Target, the ribonuclease VapC from Actinomycetota: MTFVLDASVVVACVMPDETSQRATAVLGRLTKTHAIVPSLWSYEVASAIHNAARRGRMTEADAALALRSLVNLPLTHVEPEPTRLIEIAQMTGLTVYDSSYLALSMSRGLPLATFDDRLAAAAIKAGVQILA

Starting nanobody, numbered sequentially rather than by an antibody scheme: QVKLQQSGGGLVQPGGSLRLSCAASESIFIFSIMGWYRQAPGNQRELVATITFGGGTNYADSVKGRFTISRDNAKNTVYLQMNNLEPGDTAVYYCNLRYPDDDDGPDDYWGQGTQVTVSS

Predicted structure:
């Protein structure tokens, strides 16, 4: 089943903490299906991985490998409607960036994979299933 | 097809140490889980340790504090450092690579196995 993939899941997968196992299980779905992401996803993931390496949370070698591996993920980039982004951001208090994930889940009727608590709470209020 | 090539193992005295290695034949996804299982004669294969790309580990209670799993992602290689070995650790050790999925069961790949024997 296709799902919307928040950057937080990929970041958790490559980090050395207890959420990496949960994130790995969620991403394992990609052996059988693909995910939908907004256009900003790649920058968000790259920024988070880069910052984690700079802060010493992962090695620079692992960060480089993780970034190169993003190309191999079965993803489709989809643009959400701009007016919908603003509506959702105003209604939920989310950033426009986080609202893009919720907008895609709502417009496509797809579940959302996220480890961001604020985004997950907003999605649940909107009737979107959370994969975690 | 991913192939897992194991190395290490052998005969060691109680209290001794061994290091096992297992290399994948090709690059693997960041959502891979690598690990070690073992099987003694007449027993079921049991989990020893697993490790994620990010370094999240899980250990069987029987090996905690004595065994350390580690992973070199650039080499697609997993290691098991076994310290303070006991006769109960005698088994064939199998390397495992899996990609978890939701409902269809995980895709599993297994190494050829290597014998570890702990005896005086």
């Amino acid at each position: 089943m296709t799902f919307v993939l928040d950057a937080s899941v990929v970041v958790a997968c490559v980090m050395p903490d207890e959420t990496s196992q949960r994130a790995t299980a969620v991403l394992g779905r990609l052996t059988k299906t693909h995910a939908i992401v907004p256009s900003l996803w790649s920058y968000e993931v790259a920024s988070a991985i880069h910052n984690a390496a700079r802060r010493g949370r992962m090695t620079e070698a692992d960060a480089a490998l993780a970034l190169r591996s993003l190309v191999n993920l079965p993803l489709t980039h989809v643009e959400p409607e701009p007016t919908r982004l603003i509506e959702i951001a105003q209604m939920t208090g989310l950033t426009v960036y986080d609202s893009s994930y919720l907008a895609l889940s709502m417009s496509r009727g797809l579940p959302l994979a996220t480890f961001d608590d604020r985004l997950a709470a907003a999605a649940i209020k909107a009737g979107v299933q959370i994969l975690a | 097809q991913v192939k897992l090539q194991q190395s290490g193992g052998g005969l060691v005295q109680p209290g001794g140490s061994l290091r096992l290695s297992c290399a994948a034949s090709e690059s693997i996804f960041i959502f891979s889980i690598m690990g070690w299982y073992r099987q003694a004669p007449g027993n079921q294969r049991e989990l020893v340790a697993t490790i994620t790309f990010g370094g999240g580990t899980n250990y069987a209670d029987s090996v905690k504090g004595r065994f350390t799993i580690s992973r070199d992602n650039a080499k697609n290689t997993v290691y098991l450092q076994m310290n303070n070995l006991e006769p109960g650790d005698t088994a064939v050790y199998y390397c495992n690579l899996r990609y978890p999925d939701d409902d269809d069961g995980p895709d599993d790949y297994w190494g050829q196995g290597t014998q570890v024997t702990v005896s005086s």

The site is mostly helical, covering much of target residues 10 to 32 and a second stretch from Asp62 to Leu73. The binder's Ile30 and Phe31 in CDR1, with Phe53 in CDR2, cover a nonpolar patch that includes the target's Val14, Leu27, Leu30 and Leu65. CDR2 also reaches the target's Ser20 and Gln21, while acidic CDR3 residues pair with its Arg29 and Lys32.

All structures and binding effects here are computed, and none is measured. Each variant is built on and compared with the reference, the best design so far.

## Variant 1

T57S/D103E is predicted to improve binding greatly. In CDR3, Asp103 has no steady partner, whereas Glu103 packs against the target's Arg29, forms a salt bridge with it and hydrogen-bonds to the backbone of Met1. The binder's Asp101 also settles against Gly28. In CDR2, Thr57 only grazes Gln21, and Ser57 makes no lasting contact. Glutamate's extra reach is the likelier explanation, but the swaps are not tested separately. Both enter the reference.

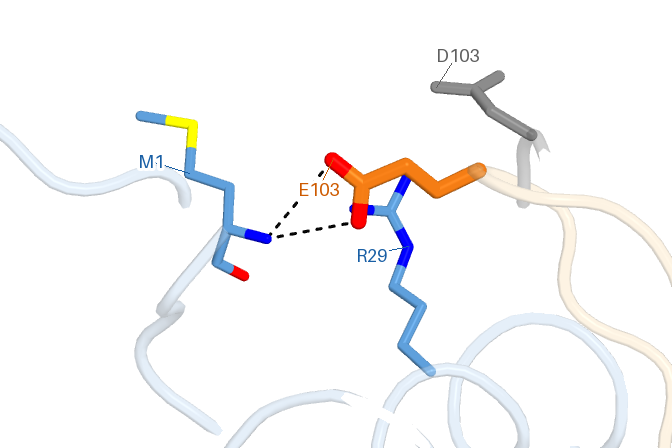
D103E beside the target's Met1 and Arg29, with the old side chain gray, the new one orange and target residues blue. Throughout, dashed lines are the polar contacts of just the one model drawn; only those that persist from model to model count as bonds in the text.

## Variant 2

E103Y is predicted to be tolerated, with no real change in rank. Tyrosine still lies against the target's Arg29 but gives up the salt bridge and the bond to Met1. A ring stacked on arginine may compensate, so a charge here does not seem essential. The reference keeps Glu103.

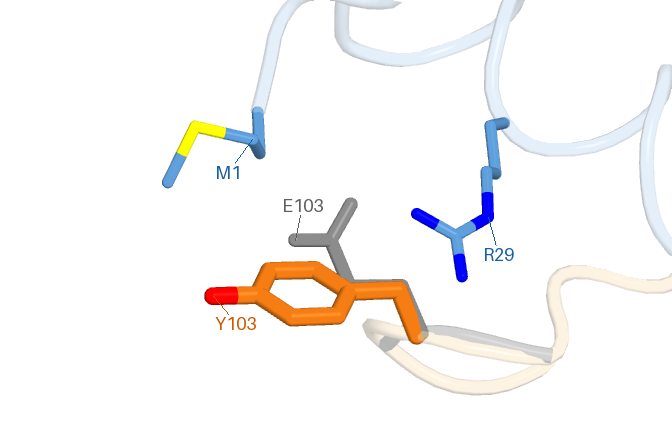
E103Y with the target's Met1 and Arg29.

## Variant 3

S32T/D102N is expected to hurt. Serine or threonine at CDR1 position 32 only brushes the target's Thr24. The clearer change is in CDR3, where Asn102 still rests on Ala25 but loses both the backbone hydrogen bond to it and the salt bridge to Arg29. The missing charge is a plausible cause, though Thr32 may contribute. Neither swap is kept.

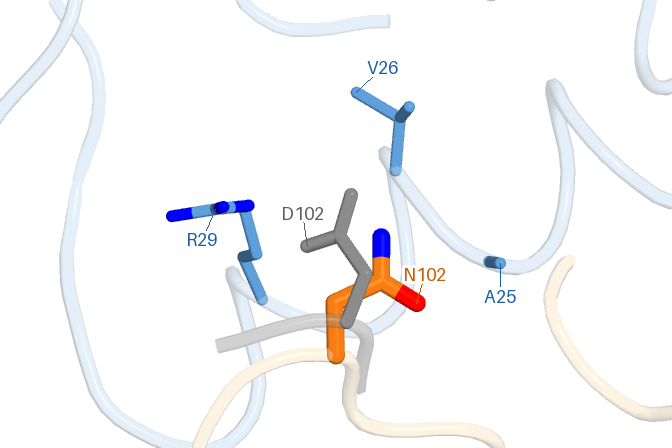
D102N with the target's Ala25, Val26 and Arg29.

## Variant 4

F31V ranks lower. The binder's Phe31 spreads across the target's Thr24, Leu27, Gly28, Leu30, Thr31 and Leu73, while valine reaches only Leu27 and Gly28. A short, branched side chain probably leaves this patch underfilled, and new contacts from the binder's Ile30 to Ser69 and Thr50 to Gln21 do not make up for it. Phe31 stays.

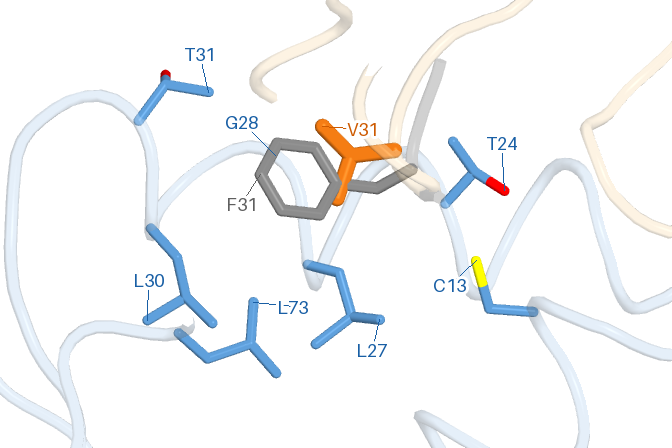
F31V amid the target's Thr24, Leu27, Gly28, Leu30, Thr31 and Leu73.

## Variant 5

F31M/D101E is predicted to be severely damaging. Met31 keeps much of the ring's footprint but misses the target's Thr24 and Leu30. Glu101 retains the salt bridge to Lys32 yet leaves Gly28 and Arg29. Nearby, the binder's Pro100 comes off Thr24, and Glu103 loses its bond to Met1 and its packing on Arg29. The longer side chain at 101 may dislodge CDR3, but the blame cannot be divided between the swaps. The reference stands.

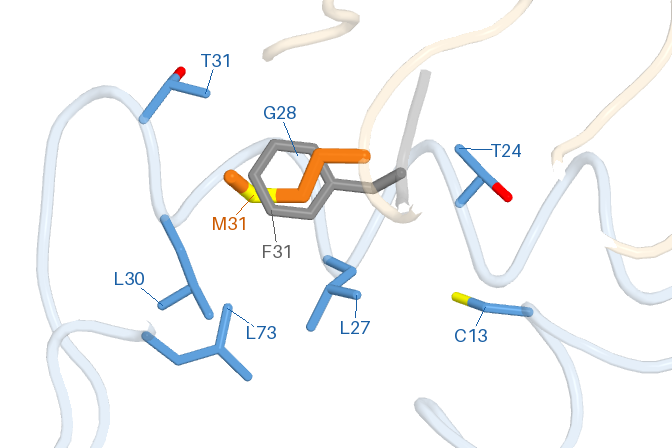
F31M amid the target's Thr24, Leu27, Gly28, Leu30, Thr31 and Leu73.

## Variant 6

D101N is predicted to be advantageous. Like aspartate, asparagine packs against the target's Gly28 and Arg29, but it trades the Lys32 salt bridge for a hydrogen bond to the Gly28 backbone. An amide can donate a hydrogen to a backbone carbonyl, which a carboxylate cannot. That apparently outweighs both the lost ion pair and a lost backbone bond from the binder's Gly105 to Lys32. Asn101 joins the reference.

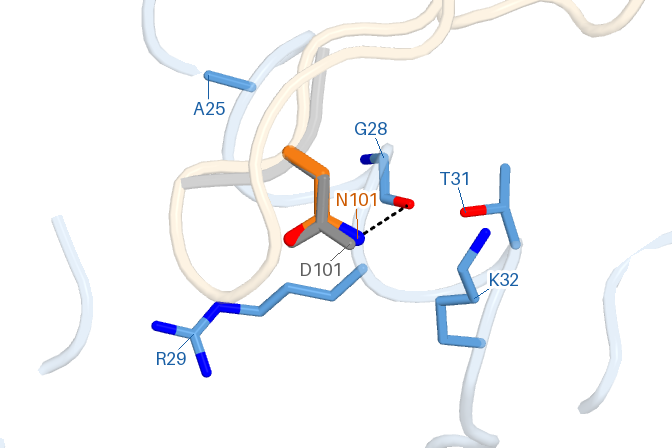
D101N near the target's Gly28, Arg29 and Lys32.

## Variant 7

N101S is predicted to impair binding. Serine only skims the target's Ala25, Gly28 and Arg29, losing both the packing and the hydrogen bond to Gly28. Although it too can donate a hydrogen bond, it seems too short to do so here. Asn101 remains.

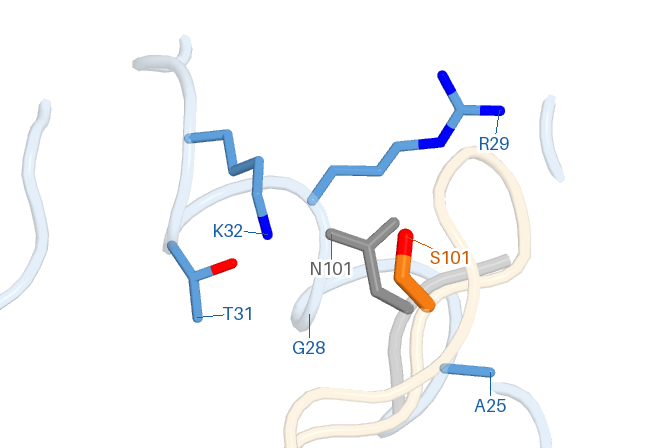
N101S near the target's Ala25, Gly28 and Arg29.

## Variant 8

G56Y is expected to help. In CDR2, Gly56 hovers by the target's Pro16 to Gln21 with almost no contact. Tyrosine fills that space, lying against Pro16, Asp17, Glu18 and Gln21, and a broad ring with a polar tip plausibly suits so polar a surface. The binder's Asn58 gains a hydrogen bond to Gln21 as Thr52 moves off that residue, and Asp102 picks up Val26. Tyr56 is carried forward.

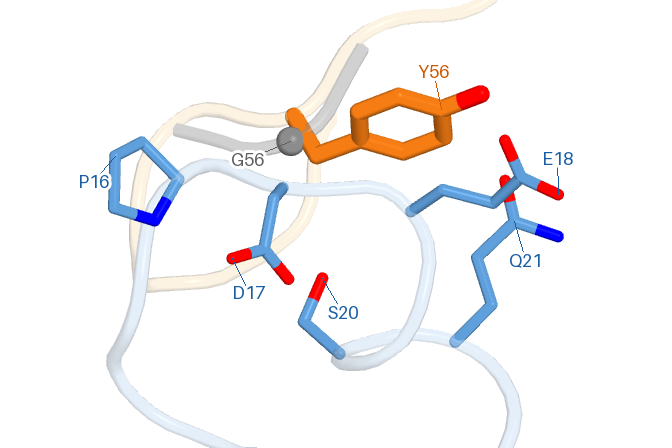
G56Y over the target's Pro16, Asp17, Glu18 and Gln21.

## Variant 9

G54Y ranks far lower. Gly54, also in CDR2, lightly touches the target's Cys13 to Pro16. Tyrosine reaches the target's Val14 and Met58, but the binder's Ile30 loses Val14, Phe31 loses Leu30 and Ile33 loses Thr24. The ring appears to compete with CDR1 for room, so a glycine with few contacts does not always mark free space. Gly54 is retained.

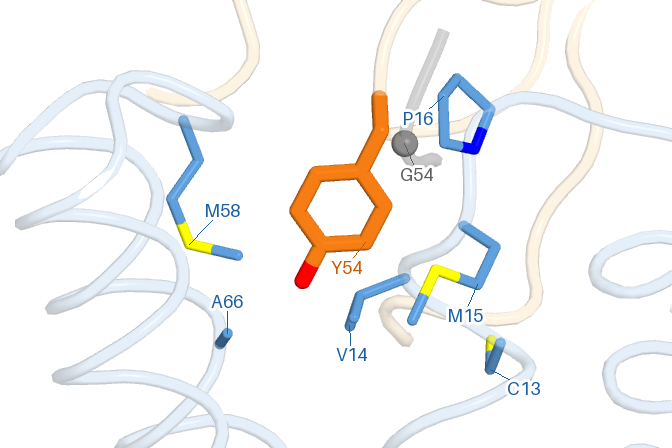
G54Y with the target's Cys13 to Pro16, Met58 and Ala66.

## Variant 10

Y56V/D102H is expected to be a much weaker binder. Val56 holds on to the target's Pro16, Asp17 and Gln21 but misses Glu18. His102 loses all of aspartate's steady contacts, including the Ala25 backbone bond and the Arg29 salt bridge, and the binder's Asn101 and Glu103 stop packing against Arg29. As in variant 3, removing this acid accompanies a loss, though again alongside another swap. Both swaps are dropped.

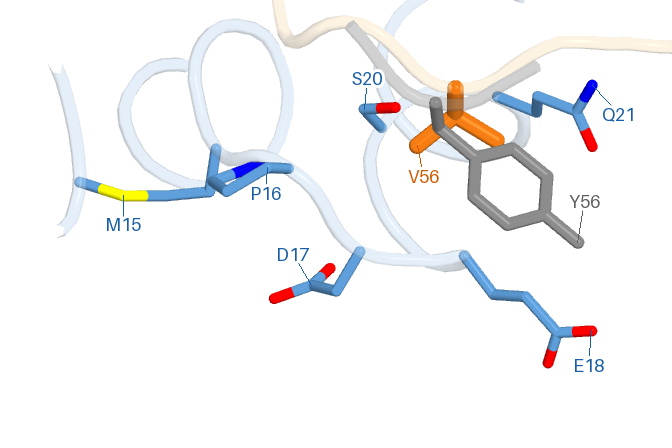
Y56V over the target's Pro16, Asp17, Glu18 and Gln21.

## Variant 11

F29L/F31M is predicted to improve binding. Phe29 merely grazes the target's Asn72, whereas Leu29 packs against Leu65. Met31 covers Leu27, Gly28 and Leu30, giving up Thr24, Thr31 and Leu73, and the binder's Ile30 extends to Leu27 and Ser69. More flexible side chains may let CDR1 seat better as a whole, though neither swap can take the credit alone. Methionine is evidently acceptable in this setting, which casts more suspicion on D101E in variant 5. Both swaps enter the reference.

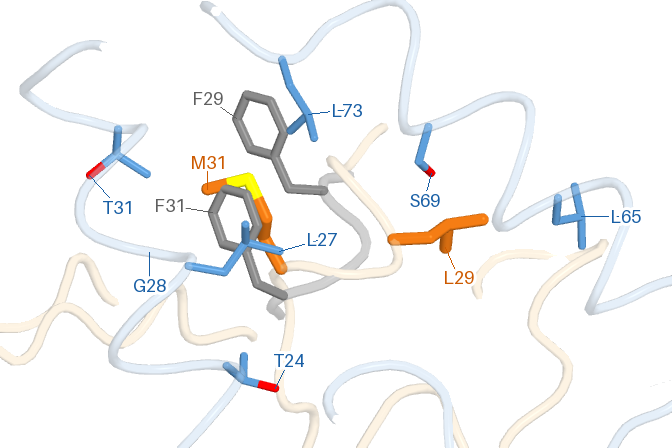
F29L/F31M with target residues including Leu27, Gly28, Leu65 and Leu73.

## Variant 12

I30L is expected to hurt. The binder's Ile30 bridges the target's Val14, Leu27, Ala66 and Ser69, while leucine touches only Ser69. The two are equal in size and similarly nonpolar, so the fit probably depends on where the side chain branches. Ile30 stays.

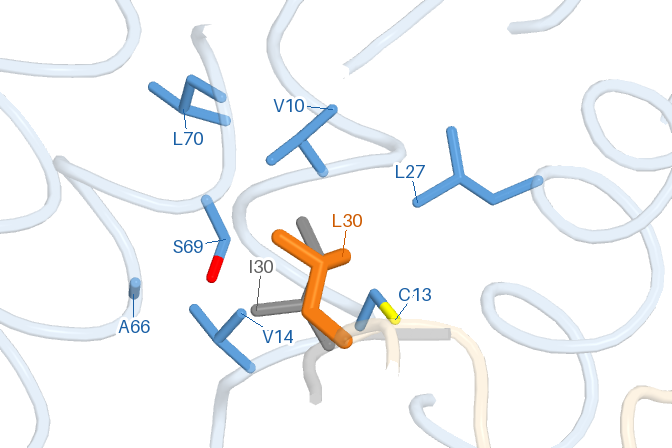
I30L among target residues including Val14, Leu27, Ala66 and Ser69.

## Variant 13

L29F/Y56G is predicted to impair binding sharply. Both positions revert to their starting residues. Phe29 finds no steady partner in place of the target's Leu65, and Gly56 gives up the packing against Asp17, Glu18 and Gln21. The binder's Met31 also loses Leu30, and Asn58 loses its bond to Gln21. Variant 8 suggests that removing the tyrosine accounts for at least part of the drop. The reference is unchanged.

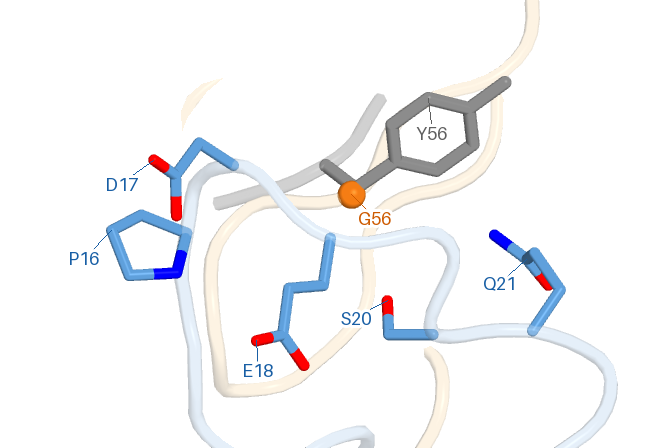
Y56G over the target's Pro16, Asp17, Glu18, Ser20 and Gln21.

## Variant 14

M31V/Y56G is expected to be a far weaker binder. Val31 keeps the target's Leu27 and Gly28 but falls short of Leu30, and the binder's Ile30 slips off Ala66. Gly56 again leaves its patch nearly bare, although the binder's Thr50 and Thr52 pick up Gln21. Valine at 31 and glycine at 56 each ranked below a larger residue in earlier single swaps, so both probably contribute. Neither is adopted.

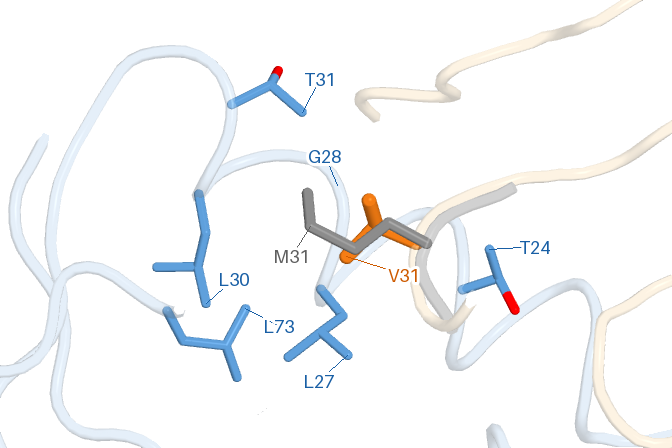
M31V with target residues including Leu27, Gly28 and Leu30.

## Variant 15

Y56V, this time alone, ranks lower. Valine touches the target's Pro16 and Asp17 but lacks tyrosine's packing against Glu18 and Gln21, so it seems too small to span the surface. The drop is milder than in variant 10, suggesting that D102H added to that loss, although the reference has changed in between. Tyr56 stays.

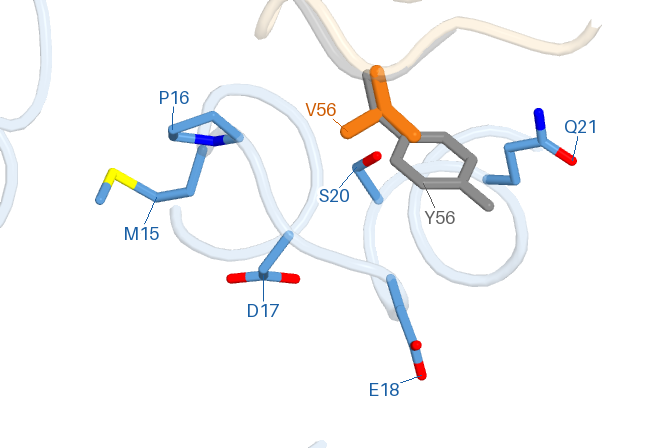
Y56V with the target's Pro16, Asp17, Glu18 and Gln21.

## What the target favors

The best design is variant 11, which carries F29L/F31M/G56Y/T57S/D101N/D103E. It ranks far above the start, and its interface is predicted with confidence.

Its sequence: QVKLQQSGGGLVQPGGSLRLSCAASESILIMSIMGWYRQAPGNQRELVATITFGGYSNYADSVKGRFTISRDNAKNTVYLQMNNLEPGDTAVYYCNLRYPNDEDGPDDYWGQGTQVTVSS

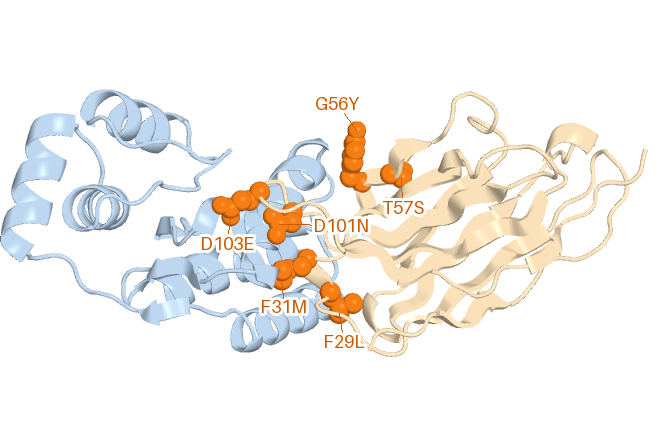
The whole final complex, with the target pale blue, the binder pale orange and side chains that differ from the start as orange spheres.

On the target's nonpolar patch, the predictions favor a closely fitted CDR1: isoleucine at 30, and at 31 a side chain long enough to reach the target's Leu30, either phenylalanine or, better, methionine paired with Leu29. The binder's Phe53 packs alongside, while Thr52 and framework Asn73 hydrogen-bond to the target's Ser20 and Asp62, though none of these was varied. Over the target's Asp17, Glu18 and Gln21, a broad tyrosine at 56 is preferred.

In CDR3, the predictions favor asparagine at 101 for the target's Gly28 backbone. They also point to aspartate at 102 for Arg29, although that position was only changed in pairs. Position 103 appears to need the reach to meet Arg29, with glutamate and tyrosine serving about equally.

The swaps to avoid, by these predictions, are valine at 31, leucine at 30, a bulky ring at 54, glycine or valine at 56, serine or probably glutamate at 101, and probably any loss of the acid at 102.